# Nanobody swaps against an HTH marR-type domain-containing protein

Target: MTSKRITEVDQSLYAVHNRLFFRLFQAGIILDRQSSKEMGVSTAHWSVLGALSREVVKQGMSFSDLTHYLGFSRQNLDGILKRLEREEYVMRNSDQQDRRIKIVQLTEKGWTYWISLQEKTYEFYRQALAGLSLDDKVAFLHLINKINQNMHTVTLQQLQQNESN

Starting nanobody, numbered sequentially along the chain: EVQLVESGGGTVQPGGSLRLSCEVSGTNFRIQILGWDRQAPGKQRELVATITNNGYLRYADSVKGRFAISRDKDKNTVYLEMNNLKPEDTAVYYCDVRGLSTKTYKVIRSWGQGTQVTVSS

Predicted starting complex, target first:
Amino acid sequence: MTSKRITEVDQSLYAVHNRLFFRLFQAGIILDRQSSKEMGVSTAHWSVLGALSREVVKQGMSFSDLTHYLGFSRQNLDGILKRLEREEYVMRNSDQQDRRIKIVQLTEKGWTYWISLQEKTYEFYRQALAGLSLDDKVAFLHLINKINQNMHTVTLQQLQQNESN
Amino acid sequence: EVQLVESGGGTVQPGGSLRLSCEVSGTNFRIQILGWDRQAPGKQRELVATITNNGYLRYADSVKGRFAISRDKDKNTVYLEMNNLKPEDTAVYYCDVRGLSTKTYKVIRSWGQGTQVTVSS
């Protein structure tokens, strides 16, 4: 390959990267709009309820563990929890061992609401994933998990230091 | 199909104690909420206590501090410890289960046959 061909491959690859991140953003927007329309719940609220409903969760999750699991800022999660508390779907309690730690837990009303959504969630997934094989789904999950992990640790400090010089 | 077998009812004097148990069995079903309802003669069935899959407890106001619900996940058994029993606690107590079909993800709610609790003064 000539130097010109290598440069053209680099530009094409950069375009693929741009498209990848644009489609990721688009998927989030579409998911939230369709979830709200068809199931009556935003992805933000759905994700908090889902996190708290997992079998590994014993008697709730700390606020910190929720922010880390879901990827929300503390401010954003607090806003979501305030609405869920008004609806009586969740409650916040002090941890018995450390009163400074708040534990978030589904209420009985929150559990009832969550389980009522599961038939719709199953059908939503069936339609949204139509035409994908099991291998496609597993591969996509692996790839998106890796990208999310990488994005979490992106830093541009080296570029900022070079500009200051 | 979900099957519920209650036991532990009986007759007791005021101030006495009883322990109810309910064994839940069945296939294609995941338990989400377990509990106890009761129905006194001539009254509507009322919720007594529930426990969710991750351990959240709920009690009717009339039984708080006297009754305790618990679960043995290994045996799929729910218990109701009833202490300081009063004549107004006399009722048929029903095991109450809510879960999800593993095939359709529809909510399944089922009650047991009931066990009689009598508190005679």
């Amino acid at each position: 390959m000539t130097s010109k061909r290598i440069t053209e491959v680099d530009q094409s690859l950069y375009a693929v990267h741009n498209r990848l991140f644009f489609r990721l953003f688009q998927a989030g927007i579409i998911l939230d709009r369709q979830s709200s329309k068809e199931m009556g719940v935003s992805t933000a609220h759905w994700s908090v309820l889902g996190a708290l409903s997992r079998e590994v969760v014993k008697q709730g999750m700390s606020f910190s563990d929720l922010t880390h699991y879901l990827g929300f800022s503390r401010q954003n999660l607090d806003g979501i929890l305030k609405r869920l508390e008004r609806e009586e779907y969740v409650m916040r309690n002090s941890d018995q061992q450390d009163r400074r730690i708040k534990i978030v837990q589904l209420t009985e009303k929150g559990w009832t609401y969550w389980i009522s959504l599961q038939e719709k969630t199953y059908e939503f997934y069936r339609q949204a994933l139509a035409g994908l094989s099991l291998d496609d789904k597993v591969a996509f999950l692996h790839l998106i998990n890796k990208i999310n992990q990488n994005m979490h640790t992106v830093t541009l400090q080296q570029l900022q230091q070079n500009e200051s010089n | 199909e979900v099957q519920l077998v209650e036991s532990g009812g009986g007759t007791v004097q005021p101030g006495g104690s009883l322990r109810l148990s309910c064994e839940v069995s069945g296939t294609n079903f995941r338990i989400q909420i377990l509990g106890w309802d009761r129905q006194a003669p001539g009254k509507q069935r009322e919720l007594v206590a529930t426990i969710t899959n991750n351990g959240y407890l709920r009690y009717a106001d009339s039984v708080k501090g006297r009754f305790a619900i618990s679960r043995d996940k290994d045996k799929n058994t729910v218990y109701l410890e009833m202490n300081n029993l009063k004549p107004e606690d006399t009722a048929v107590y029903y095991c109450d289960v809510r879960g999800l079909s593993t095939k359709t993800y529809k909510v399944i709610r089922s009650w047991g046959q009931g066990t009689q609790v009598t508190v005679s003064s």

All structures and binding changes here are computed predictions, unchecked by experiment.

## Design 1

Q: The template, meaning the best design so far, is the starting nanobody. Its CDR3 residue L100 rests against target I115 and Q118. What does L100V do?

A: Computed binding drops sharply, and no reliable bound structure emerges. Valine is also hydrophobic but is shorter and branches nearer the backbone, so this site probably needs leucine's reach and shape.

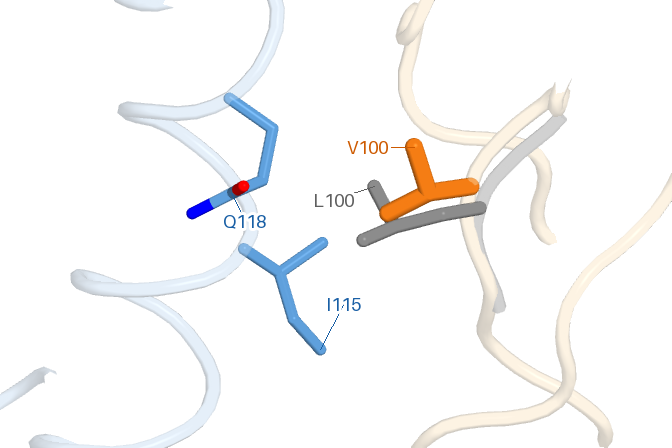
L100V beside target I115 and Q118, with the old side chain gray, the new one orange and target residues blue. Throughout, dashed lines are the polar contacts of just the one model drawn; the discussion ignores those that don't recur across predictions.

## Design 2

Q: Nanobody Q32 (CDR1) touches target I115. T52 (CDR2) lies against target E108 and W111, hydrogen-bonding to the latter, while I108 (CDR3) has no steady contact. How do Q32N, T52V and I108V fare together?

A: They come out ahead in the prediction, and this design becomes the template. N32 now meets target W111, V52 keeps both neighbors without the hydrogen bond, and V108 still has no steady partner.

Elsewhere, nanobody T50 gains contact and a hydrogen bond with target E108. Nanobody N54 stops leaning on W111 and gains a backbone hydrogen bond to target Q105, and framework K73 no longer sits near the like-charged target K58. Nonpolar valine may suit the tryptophan ring, but no swap can be credited individually.

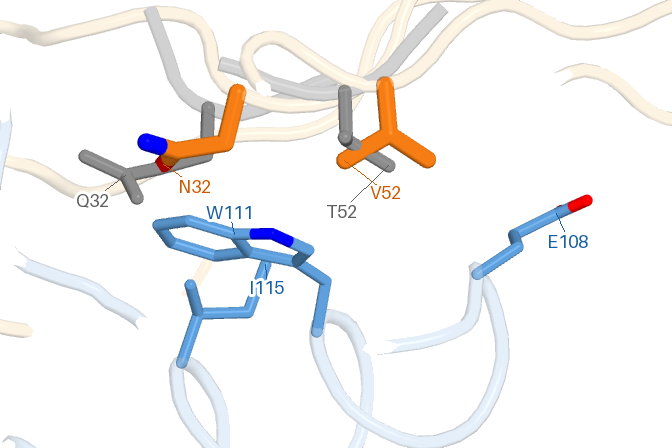
T52V and Q32N with target E108, W111 and I115.

## Design 3

Q: Nanobody N28 in CDR1 makes no lasting target contact. What follows from N28S?

A: Predicted binding is essentially unchanged, and the template stays. Serine also lacks a partner, so either small polar residue seems acceptable.

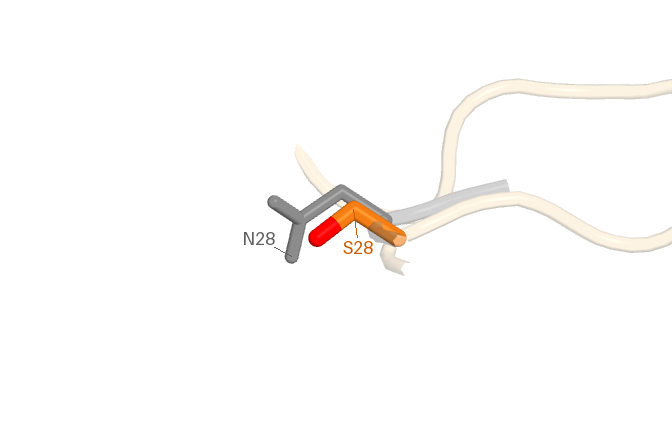
N28S, with no target residue close enough to draw.

## Design 4

Q: Nanobody R58 (CDR2) forms a salt bridge with target E108, L100 meets target I115 and Q118, and T104 (CDR3) grazes target E119. What about R58N, L100T and T104I?

A: The combination is computed to be strongly unfavorable, leaving no trustworthy pose. Asparagine lacks the charge for the salt bridge, and threonine has the shape of the valine in design 1. Either could be responsible, and T104I cannot be judged separately.

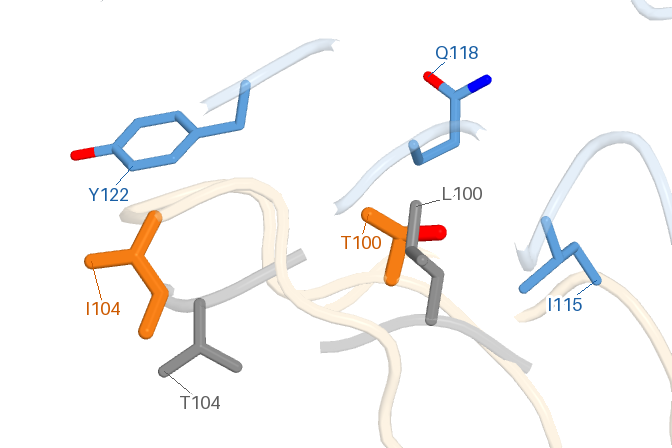
L100T and T104I near target I115, Q118 and Y122.

## Design 5

Q: Nanobody I33 (CDR1) contacts target E108, W111 and T112. R98 (CDR3) forms a salt bridge with E108 and a hydrogen bond with T112, and L100 touches target I115 and Q118. What happens with I33Y, R98P and L100Y?

A: The swaps are predicted to weaken binding greatly, and the nanobody cannot be placed reliably. Proline removes the charge and constrains the backbone, while the tyrosines may crowd the target helix. Their separate effects are unknown.

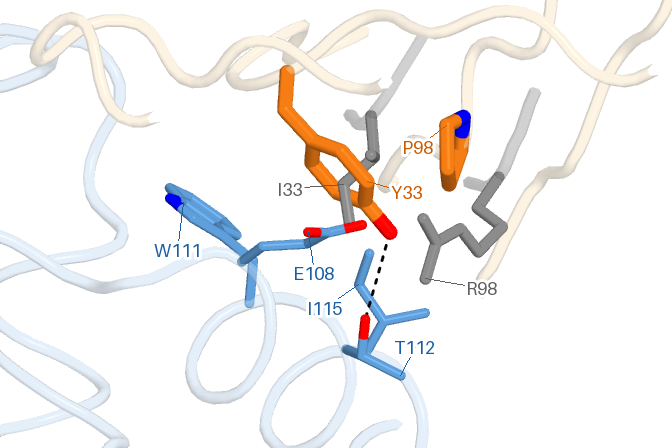
I33Y and R98P with target E108, W111, T112 and I115.

## Design 6

Q: Nanobody L34 in CDR1 has no steady contact with the target. Does L34M matter?

A: Computed binding goes up, and this design becomes the template. M34 has no steady target contact either, so contacts do not explain the gain. This position usually faces the nanobody's core, where flexible methionine might adjust how the loops sit.

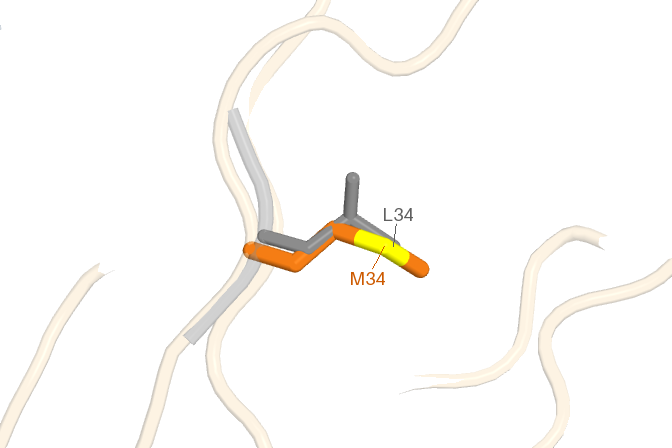
L34M, with no target residue in drawing range.

## Design 7

Q: Nanobody N54 (CDR2) nestles against target Q59 and Q105, with a backbone hydrogen bond to Q105 and a hydrogen bond to the backbone of target L106. What does N54S do?

A: It falls far behind in the prediction, with no dependable binding geometry. Serine is polar but shorter, and probably cannot reproduce the hydrogen bonding of asparagine's amide.

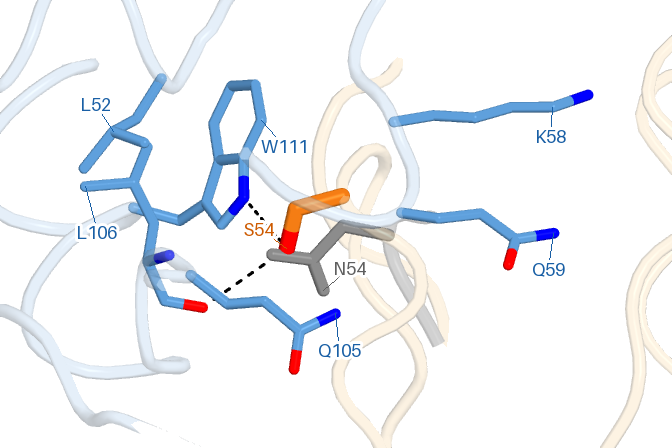
N54S among target residues including Q59, Q105, L106 and W111.

## Design 8

Q: Nanobody G55 in CDR2 only brushes target Q105. How does G55D fare?

A: Computed binding goes down steeply, and the pose becomes uncertain. Glycine permits backbone angles that other residues disfavor, so aspartate may strain the turn or crowd the target.

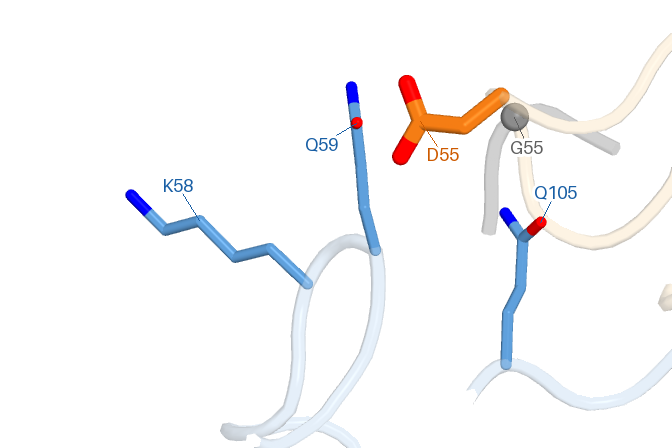
G55D overlaid on the template's pose, near target K58, Q59 and Q105.

## Design 9

Q: Nanobody N54 touches target Q59 and hydrogen-bonds with target Q105 and L106. What about N54R?

A: This swap is predicted to weaken binding severely, and no convincing complex forms. Arginine is long and brings positive charge near target K58. With serine also faring badly, the site appears to need asparagine's particular size and bonding pattern.

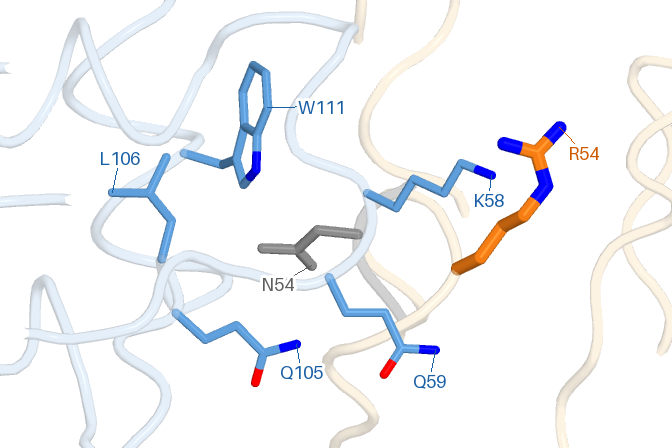
N54R overlaid on the template's pose, with target K58, Q59, Q105, L106 and W111.

## Design 10

Q: Nanobody N53 in CDR2 lies against target W111. What is the effect of N53S?

A: It comes out behind in the prediction. S53 only skims W111, nanobody N54 loses contact with target Q59, and nanobody K73 again approaches target K58. The smaller side chain probably covers the ring less well and lets the loop shift.

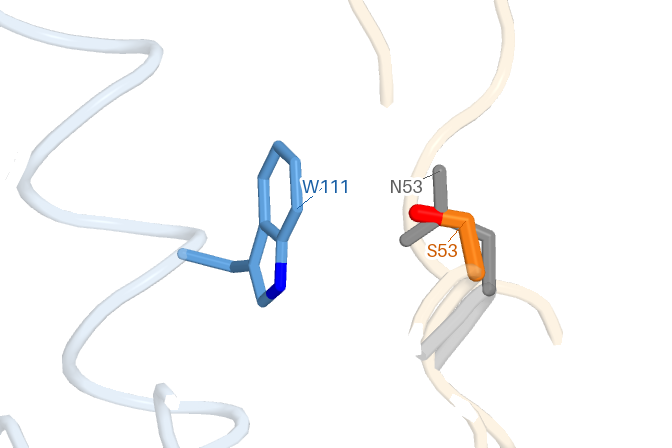
N53S beside target W111.

## Design 11

Q: Nanobody R58 pairs with target E108. In CDR3, Y105 touches target Q118 and Y122 and shares a backbone-to-backbone hydrogen bond with target E119, while V107 meets target I115 and S116. What do R58H, Y105W and V107I do?

A: Computed binding falls a long way, without a credible pose. Mostly neutral histidine is a poor salt-bridge partner, and the larger CDR3 residues may not fit. The cause cannot be isolated.

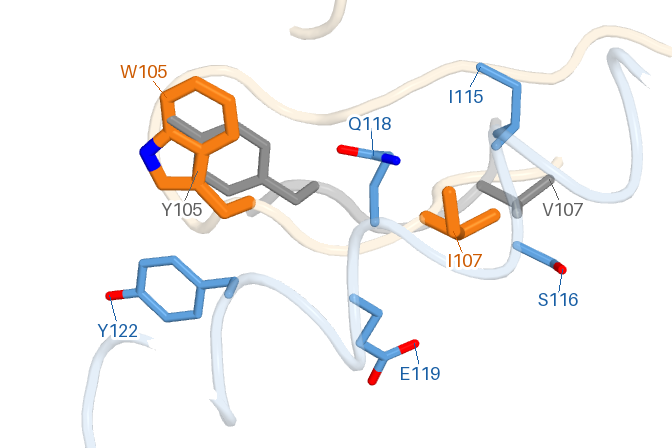
Y105W and V107I along target I115, S116, Q118, E119 and Y122.

## Design 12

Q: Nanobody R30 (CDR1) forms a salt bridge with target E55. V52 touches target E108 and W111, and N53 also touches W111. How do R30I, V52P and N53G fare?

A: Together they are computed to be highly unfavorable, and the bound arrangement is unresolved. Isoleucine removes a charge, proline may distort CDR2, and glycine offers W111 no side chain. Any of these could contribute.

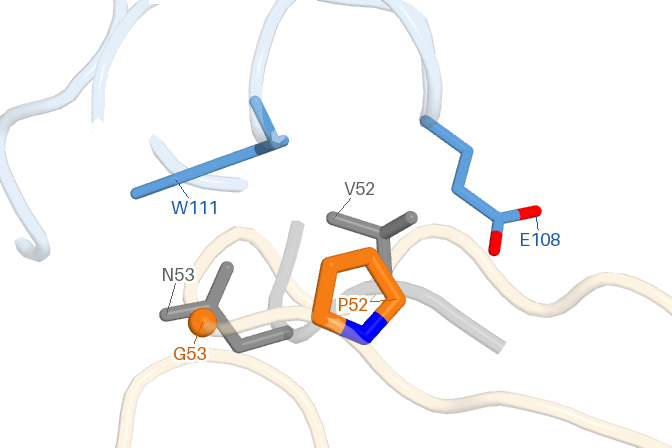
V52P and N53G near target E108 and W111.

## Design 13

Q: Nanobody N53 meets target W111, and N54 engages target Q59, Q105 and L106. Y56 (CDR2) spreads over target M91, Q105, T107 and E108. What follows from N53H, N54P and Y56D?

A: The design lands far behind in the prediction, lacking a reliable pose. Proline cannot donate hydrogen bonds, and aspartate replaces a broad ring with negative charge near E108. Both are plausible causes, while histidine's role is unknown.

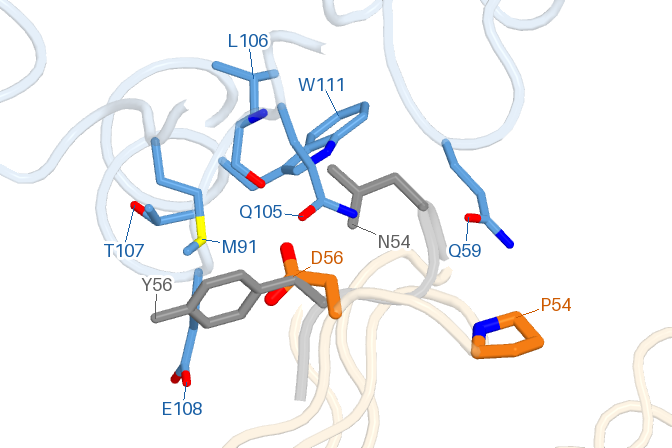
Y56D and N54P overlaid on the template's pose, near target M91, Q105, L106, T107 and E108.

## Design 14

Q: Nanobody T104 makes only glancing contact with target E119. What does T104D do?

A: Computed binding goes down. D104 grazes target E119 and Y122, and target I115 gains contact with nanobody L100 while losing it with V107. Repulsion between aspartate and E119 may nudge CDR3 out of position.

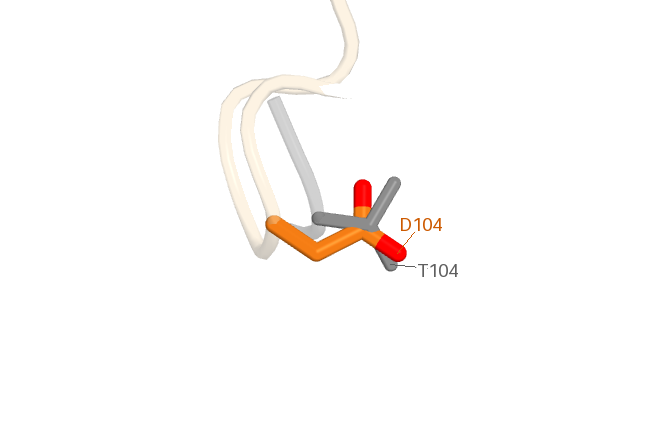
T104D, with no target residue near enough to show.

## Design 15

Q: Nanobody Y56 covers target M91, Q105, T107 and E108. L100 touches target Q118, and Y105 engages target Q118, E119 and Y122. What about Y56D, L100S and Y105W?

A: They are predicted to weaken binding drastically, and no pose is well supported. Aspartate and serine likely give up hydrophobic contact, while tryptophan adds bulk. Since none is tested alone, the blame cannot be divided.

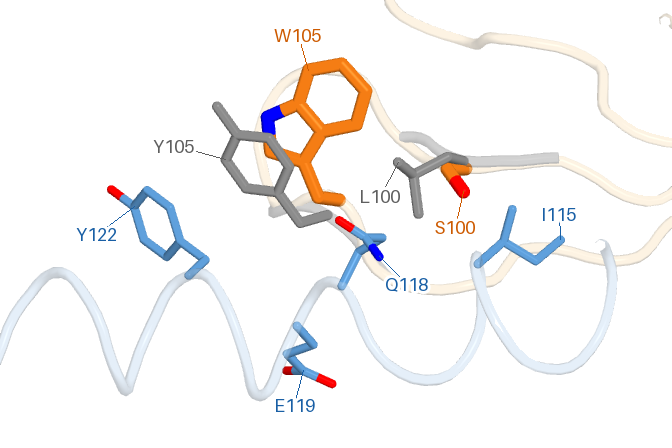
Y105W and L100S overlaid on the template's pose, with target I115, Q118, E119 and Y122.

## Design 16

Q: Nanobody L100 sits against target Q118. What happens with L100G?

A: The swap is computed to be very unfavorable, leaving the nanobody's placement in doubt. Glycine removes the side chain and may loosen CDR3. As with valine, leucine's close fit is probably lost.

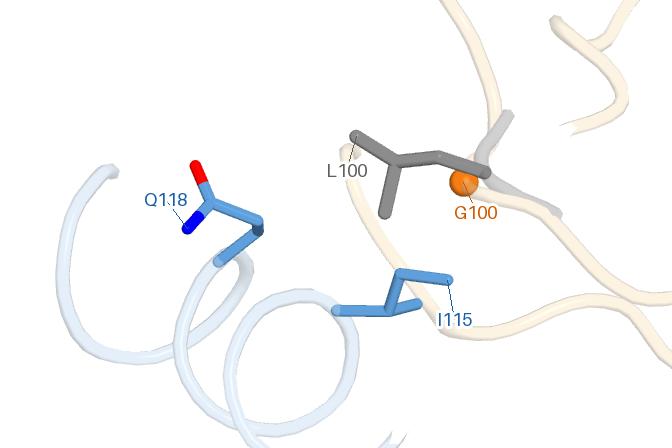
L100G beside target I115 and Q118.

## Design 17

Q: Nanobody R30 pairs with the oppositely charged target E55. How does R30L fare?

A: Computed binding goes down sharply. L30 finds no steady partner, nanobody N54 loses contact with target Q59, and nanobody K73 moves near target K58. The salt bridge probably anchors this edge of the interface.

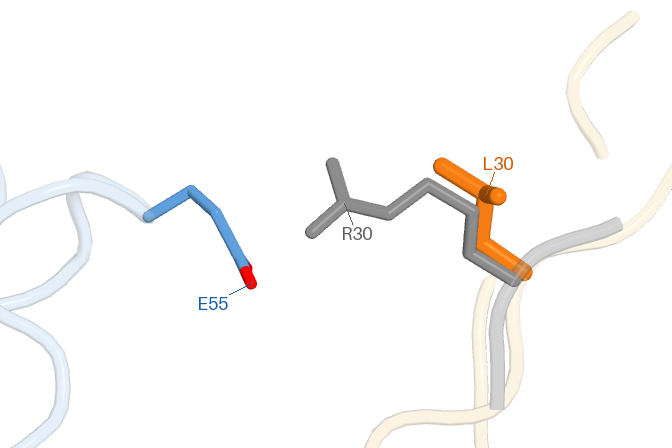
R30L beside target E55.

## What the target wants

The best overall is design 6, carrying Q32N, L34M, T52V and I108V: EVQLVESGGGTVQPGGSLRLSCEVSGTNFRINIMGWDRQAPGKQRELVATIVNNGYLRYADSVKGRFAISRDKDKNTVYLEMNNLKPEDTAVYYCDVRGLSTKTYKVVRSWGQGTQVTVSS

It comes out far ahead of the start in the prediction, with a moderately confident interface.

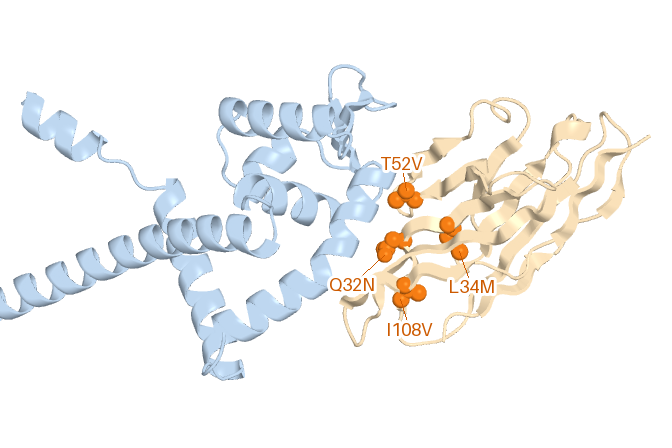
The final complex, target pale blue and nanobody pale orange, with side chains changed from the start as orange spheres.

Single swaps give the clearest guidance. The predictions favor positively charged R30 opposite target E55, asparagine at 53 against target W111, asparagine at 54 for bonding to target Q105 and L106, and glycine at 55. They also favor leucine at 100 beside target Q118, and methionine at 34 despite its lack of target contact.

Other preferences rest on modelled contacts and combined swaps. Target E108 takes positive partners, R58 and R98, plus a hydrogen bond from T50. Nanobody N32 and V52 flank target W111, and hydrophobic I33 and V107 lie along the same helix. Aromatic Y56 covers the patch around target M91, aromatic Y105 meets target Y122, and positive K106 pairs with target E119.

The predictions argue against removing salt bridges, shrinking nanobody residues 53, 54 or 100, putting arginine at 54, or adding aspartate at 55 or 104.